Fitting a minibinder to 3-dehydroquinate dehydratase

A tryptophan stands out from a helix of bacterial 3-dehydroquinate dehydratase, near the exposed edge of a strand. This enzyme is the target for a 66-residue minibinder. Every structure and binding outcome here is a computational estimate, and none has been measured.

Target sequence: MGFQFAVLNGSNLNWLGKRERAIYGLESWGAIWNRLQKWAPSQDANLTYFQSNSEGTLIDTLQEIDSKVDGVVFNPGAYAHTSIALRDCVASLRVPVVEVHLSKLSKREKFRQFSFIADVAQITIVGFGADGYLLGLTWLKYFYDRSEQR

Starting binder: QENIIEIGPGIYLRFGADLTKEEQIEALEEVKEVFEKHFSKDEKNSKEIKKIIKKIEKKIEELKNQ

Predicted complex (target, then binder):
């Protein structure tokens, strides 16, 4: 039909808008998702959403959707800073992955300034708050428009 | 450095590969368009969005002057 994009949230991101609001903002995931869904028709895109606190479930989900979607916007949460397994998974996918972090990582703990995902993602978007998800989706669309493919 | 475009402290785009100057400018123009089209209509967000757009414009001008 049109583009199929997945949005995948890693550990603890089911609490967006509920905890650590000074770091991640006041907007609930439902409000963020509603804004993304309003964007999708204008781009002939369909969105699906997944979230898990489990590293293994995130890996299984990425492997399953690789043949079903055109791209993934992935906020890995803390797994960005710890997971070689997720790095290896992302590196093996056929579709582009955009990594997103809402907070300004350089202003947080030093161990958050490195991401195992960044080298294998098409782009990593950091510090734009909740708007990072929409930027990621727009970048996936841009990726395909530049290649004149679809 | 050529794979990171920082528009303010802690606010950046990092690419999986190095970009030419032209590609960096094009990427920033796309990001600017996203903010103009999708975020500028809310009065509260409009002030924050205008600040981000100005940072992007400043970075684009810096790249053009290199």
């Amino acid at each position: 039909m049109g583009f199929q994009f997945a949005v995948l949230n890693g550990s603890n991101l089911n609490w967006l808008g509920k905890r650590e609001r000074a770091i991640y903002g006041l907007e609930s995931w439902g409000a963020i998702w509603n804004r993304l869904q309003k964007w999708a028709p204008s781009q002939d895109a369909n969105l699906t959403y997944f979230q898990s606190n489990s590293e293994g479930t995130l890996i299984d989900t990425l492997q399953e959707i690789d043949s079903k979607v055109d791209g993934v916007v992935f906020n890995p949460g803390a797994y960005a800073h710890t997971s070689i397994a997720l790095r290896d998974c992302v590196a093996s996918l056929r579709v582009p992955v955009v990594e997103v972090h809402l907070s300004k990582l350089s202003k947080r703990e030093k161990f958050r300034q490195f991401s195992f995902i960044a080298d294998v993602a098409q782009i990593t978007i950091v510090g734009f708050g909740a708007d990072g998800y929409l930027l990621g989706l727009t970048w996936l669309k841009y990726f395909y428009d530049r290649s004149e493919q679809r | 450095q050529e794979n990171i475009i920082e528009i303010g402290p802690g606010i950046y785009l990092r690419f999986g590969a190095d970009l030419t100057k032209e590609e960096q400018i094009e990427a920033l123009e796309e990001v600017k368009e996203v903010f103009e089209k999708h975020f500028s209509k809310d009065e509260k967000n409009s002030k924050e969005i205008k600040k981000i757009i100005k940072k992007i414009e400043k970075k684009i001008e810096e790249l053009k002057n290199q």

The tryptophan is the target's W139. At the start, the binder's first helix lies against it and its neighbours, while binder Y12 and R14, in the second strand, form backbone hydrogen bonds with target V126 and T124. Each round makes swaps in the incumbent, the best binder so far, and is compared with it.

Problem. Round 1 makes P9D in a loop and E30I in the first helix. How does the design fare?

Solution. It ranks better and becomes the incumbent. P9 only grazes target K104 and K107, whereas D9 forms salt bridges with them. E30 rests against target T138; in a shifted pose, I30 nestles among target W139, Y142, F143 and R146. Binder D18 also gains a salt bridge to target R87. Acid beside lysines and hydrocarbon beside aromatic rings both make sense, so either swap could be responsible.

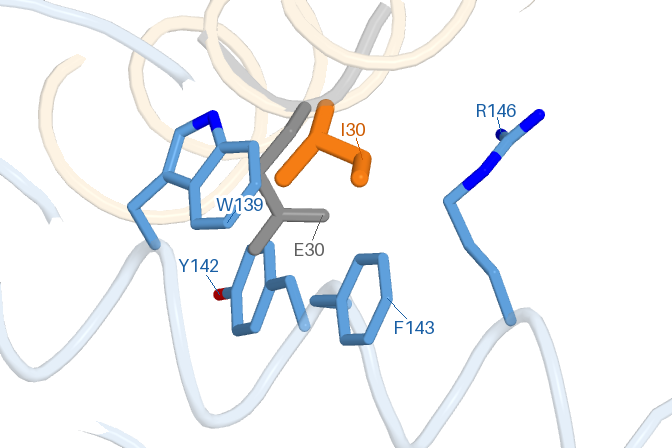
E30I by target W139, Y142, F143 and R146, with the old binder overlaid on the new pose, the old side chain gray, the new orange and target residues blue. In every panel, a dashed line is a polar contact in that particular model; only those that persist from model to model count as bonds in the text.

Problem. What follows from L13N and D18R?

Solution. The design ranks far worse and adopts a different pose. Strand residue L13 covers target I125 and F128, which polar N13 abandons. R18 loses the loop's bridge to target R87, plausibly because like charges repel.

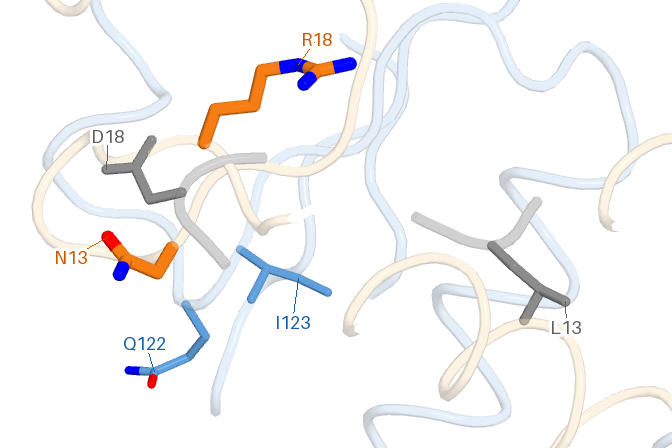
L13N and D18R, with the poses overlaid and target Q122 and I123 drawn.

Problem. How do L19F and E33R compare with the incumbent?

Solution. They give a poorer predicted binder. F19 keeps the loop's contact with target Q122 and reaches target W139. In the helix, however, R33 loses the glutamate's contact with target Y142 and its bridge to target R146. That charge reversal may outweigh the added contact.

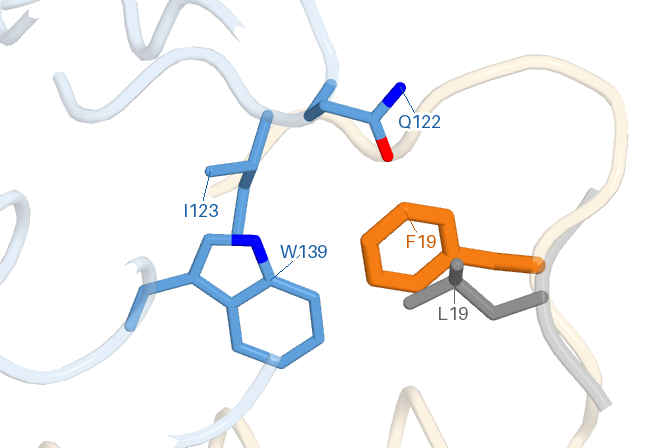
L19F near target Q122, I123 and W139, with the poses overlaid.

Problem. What happens with two aromatic swaps, I11Y and L13F?

Solution. The ranking is about the same, and the incumbent stays. Y11 still meets target G127 and F128, and F13 still covers target I125 and F128. This nonpolar patch seems to accept rings without rewarding them.

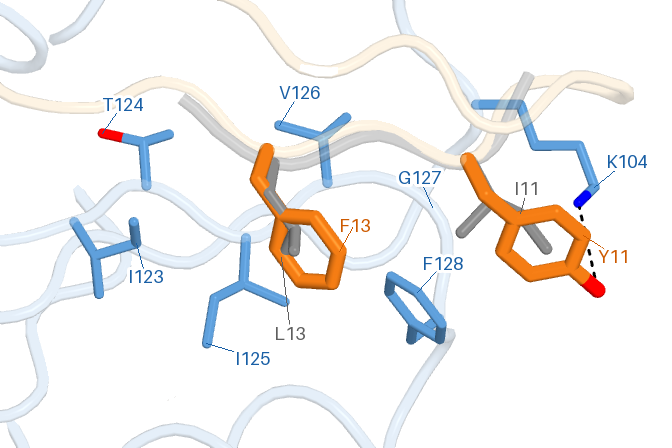
I11Y and L13F beside target K104 and I123 through F128.

Problem. Where do N3R and Y12A leave the design?

Solution. It ranks far worse. Loop residue 3, previously without a steady partner, gains a salt bridge to target D119. A12 keeps the backbone bond to target V126 but loses the ring that lay against it, suggesting that strand pairing alone is insufficient. Binder D18 also loses its bridge.

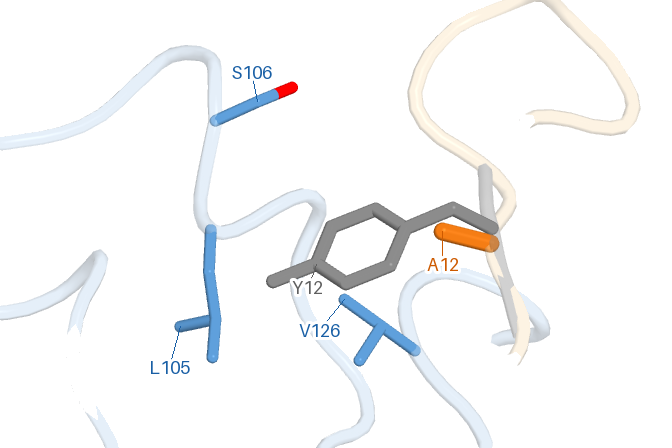
Y12A beside target L105, S106 and V126.

Problem. Round 6 brings I11N and L19D into the loops. What is the result?

Solution. This is a far poorer predicted binder. N11 still touches target F128 and hydrogen-bonds to the backbone of target G127, while D19 nearly lets go of target Q122. Polar groups cost energy to take out of water, which may be why they replace these hydrocarbons badly.

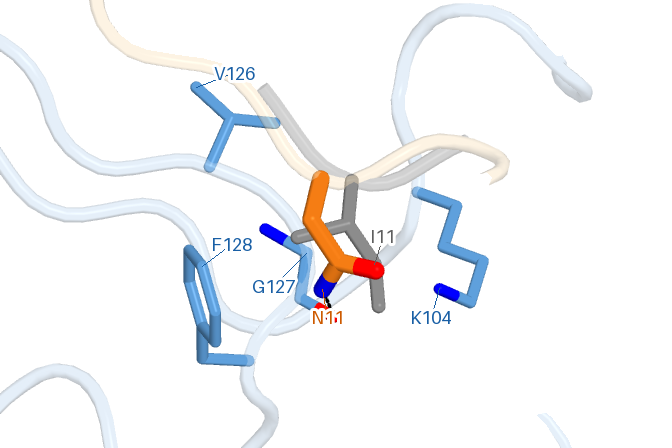
I11N near target K104, V126, G127 and F128.

Problem. How does L19V fare alongside V31W?

Solution. The pair ranks worse. V19 trades target Q122 for W139. Helix residue V31 fits against target I123 and W139; W31 adds target I125 and L135 and a hydrogen bond to target T138. Yet the pose shifts and binder A17 loses target D119, so the bulky ring may gain its contacts by displacing others.

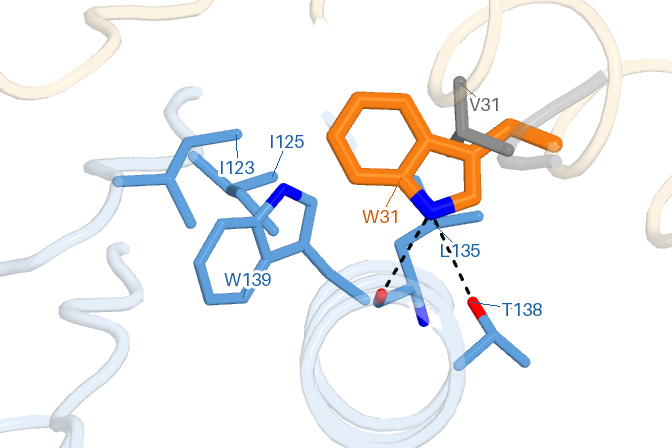
V31W among target I123, I125, L135, T138 and W139, with the poses overlaid.

Problem. What comes of L19Y with F35M?

Solution. The design ranks far worse. Y19 hydrogen-bonds to target Q122 and touches target W139, and M35 keeps the helix in contact with target F128. These contacts explain little, although an aromatic pairing at 35 is gone, as is the bridge from binder D18.

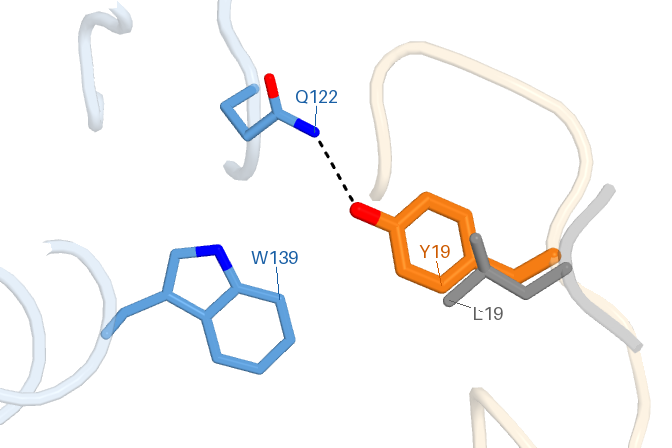
L19Y near target Q122 and W139, with the poses overlaid.

Problem. What do A17D and E29G do?

Solution. They make a poorer predicted binder, in a shifted pose. A17 sits against target D119 and bonds to its backbone; D17 does neither, perhaps repelled by the acid. G29 gives up a salt bridge to target R146, and glycine also tends to loosen helices.

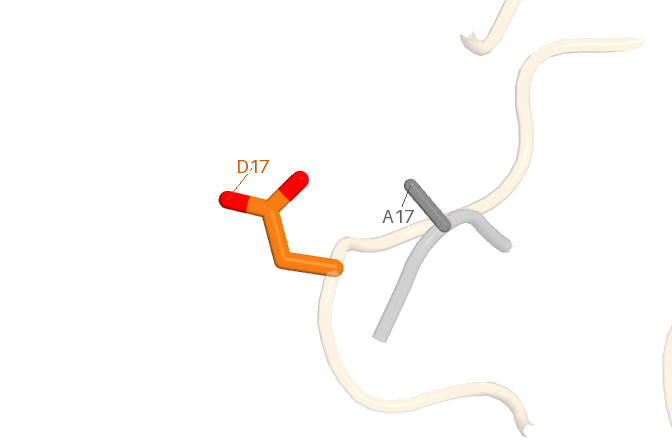
A17D with the poses overlaid and no target residue near enough to draw.

Problem. L19Y returns, now with I7A. How does it rank?

Solution. It comes out roughly level, leaving the incumbent in place. Loop residue 7 loses target F128, while Y19 lies along target V120, A121 and Q122. Tyrosine can evidently be accommodated here, which casts suspicion on F35M in round 8, though the ring sits differently there.

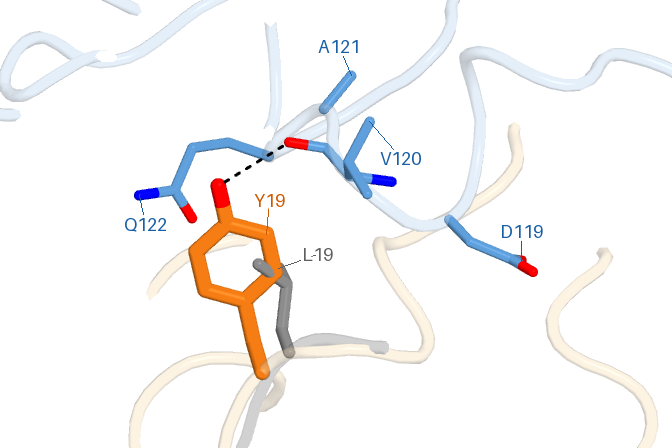
L19Y beside target D119, V120, A121 and Q122.

Problem. What is the effect of L13E and E33P?

Solution. The design ranks far worse, and no reliable placement emerges. Charge replaces the leucine facing target I125 and F128, and helix-breaking proline replaces the glutamate facing target Y142 and R146. Either could be disruptive.

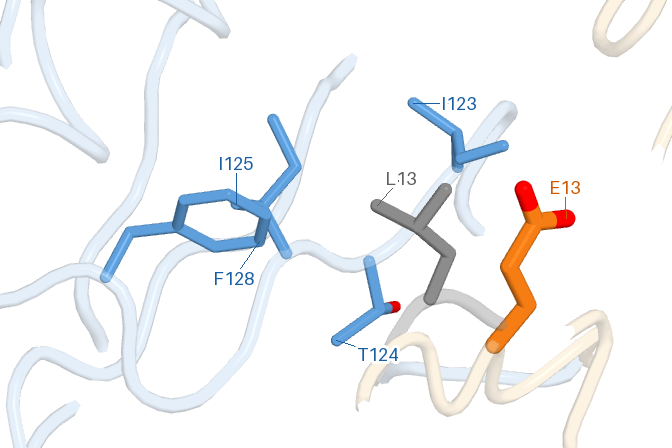
L13E, with the variant laid onto the earlier pose, near target I123, T124, I125 and F128.

Problem. Round 12 tries I7T and, in the first helix, E23L. How does it go?

Solution. The result is a better predicted binder, and both swaps carry forward in the new incumbent. T7 gives up target F128, and position 23 has no steady partner before or after, so their own contacts do not explain the gain. Elsewhere, binder Y12 reaches target S106, A27 meets target W139, and E26 bridges to target R150.

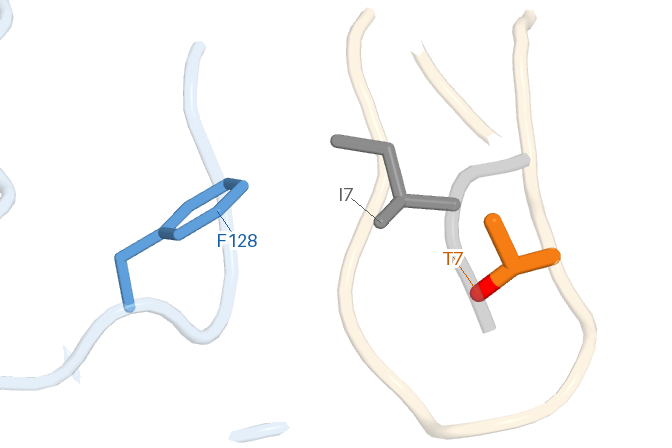
I7T beside target F128.

Problem. How do Y12M and G16H fare?

Solution. They rank far worse. M12 holds target V126 but loses the tyrosine's contacts with target L105 and S106. Where G16 only brushes the target, H16 lies along target V120 through Q122, but neighbouring A17 loses target D119. The missing ring and the rearranged loop are both suspects.

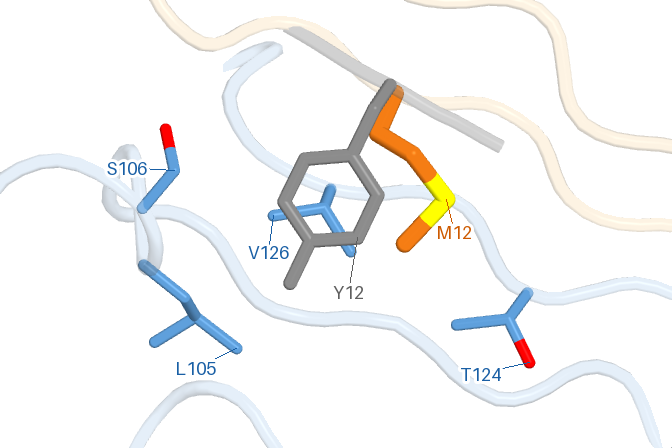
Y12M near target L105, S106, T124 and V126.

Problem. What about A17S together with A27Y?

Solution. A far poorer predicted binder results. S17 preserves the alanine's contacts with target D119. Helix residue A27 tucks against target W139 and accepts its hydrogen bond through the backbone; Y27 spreads to target Q122 and F143 but loses that bond. The ring may be too large for this spot.

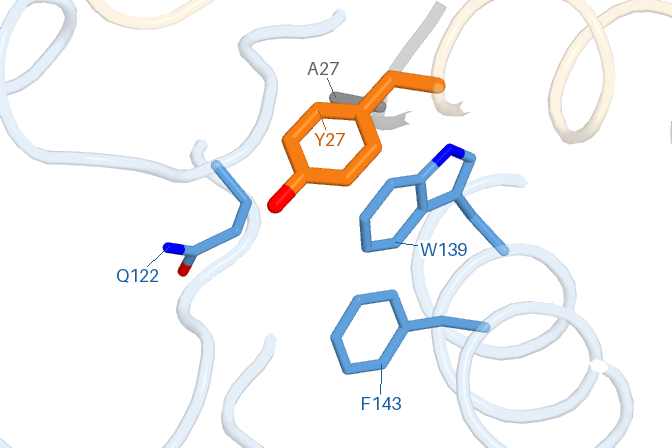
A27Y among target Q122, W139 and F143.

Problem. G16H reappears with H38K. What is the outcome?

Solution. The design ranks far worse, and its pose shifts. In the helix, K38 exchanges contact with target L134 and L135 for a salt bridge to target D131. H16 again lies along the target loop while binder A17 loses target D119, hinting that glycine's flexibility or small size matters.

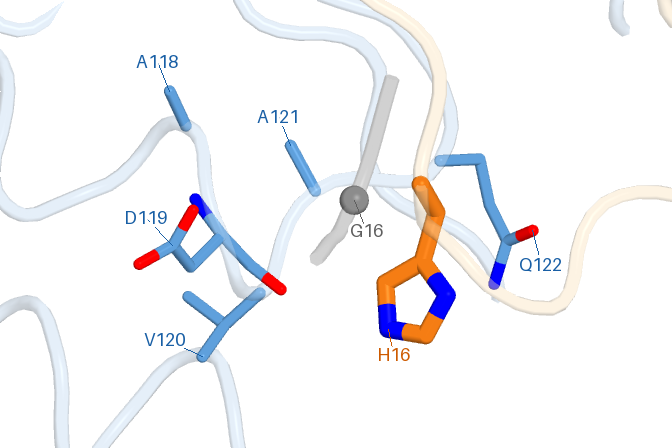
G16H beside target A118 through Q122.

Problem. How does the helix take E33K and F35Y?

Solution. This variant is a far poorer predicted binder. K33 loses target Y142, and Y35 keeps target F128 but leaves target L135 as the pose shifts. Positive charge near target R146 and a hydroxyl in a greasy patch are both plausible costs.

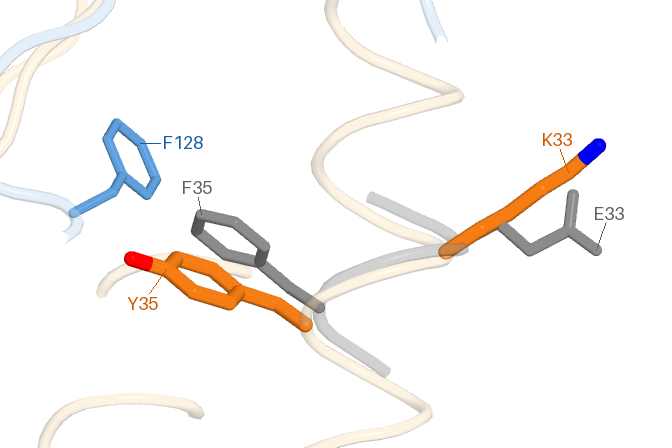
F35Y and E33K, with the poses overlaid and target F128 drawn.

Problem. What do A17I and, in the second helix, I49K bring?

Solution. The design ranks worse. I17 maintains the alanine's contacts with target D119, whereas K49 loses the isoleucine's contact with target F128. Uncovering part of that ring is the more visible cost, though neither swap is tested alone.

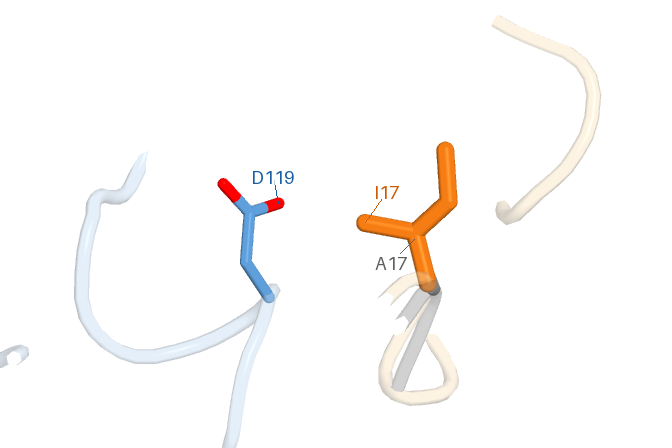
A17I beside target D119.

Problem. How do I11Q and A27L rank?

Solution. They rank far worse. Q11 stays against target G127 and F128 and adds a hydrogen bond to the glycine's backbone. L27 touches target W139 but loses the hydrogen bond to it. An amide at 11 and bulk at 27 again accompany a decline, as does loss of the bridge from binder D18.

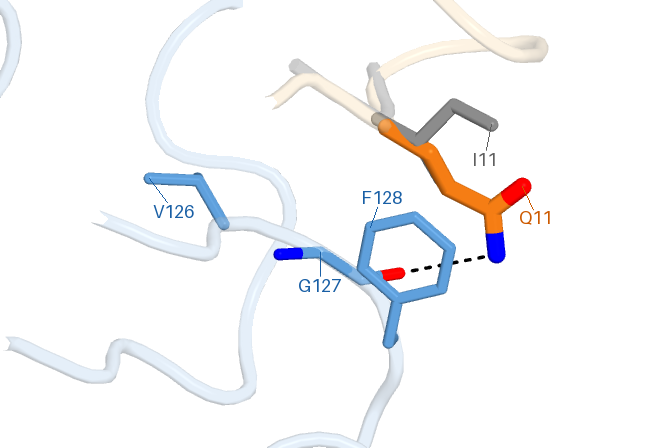
I11Q near target V126, G127 and F128.

The best design overall comes from round 12. It carries I7T, P9D, E23L and E30I and is a far better predicted binder than the start, with a confidently modelled interface.

Final binder: QENIIETGDGIYLRFGADLTKELQIEALEIVKEVFEKHFSKDEKNSKEIKKIIKKIEKKIEELKNQ

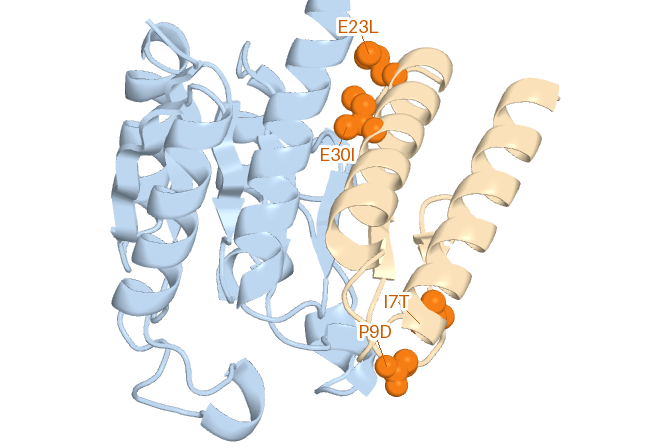
The final complex, with the target pale blue, the binder pale orange and side chains that differ from the start as orange spheres.

Since the swaps come in pairs, preferences at single positions remain inferences. The predictions favor a binder strand paired with target T124 and V126, with tyrosine at 12 and hydrophobic or aromatic side chains at 11 and 13. Around target W139 they favor small A27 and aliphatic I30, V31 and V34. Binder F35, F39 and I49 cover target F128, while H38 rests against target L134 and L135.

At the rim, the predictions favor acids at binder 18, 26, 29 and 33, facing target R87, R150, R146 and Y142 respectively, and a compact G16 and A17 beside target D119, which also pairs with binder R14. They disfavor polar replacements at 11, 13 and 49, positive charge at 18 or 33, and bulk at 16, 27 or 31, even when the new side chain reaches more of the target.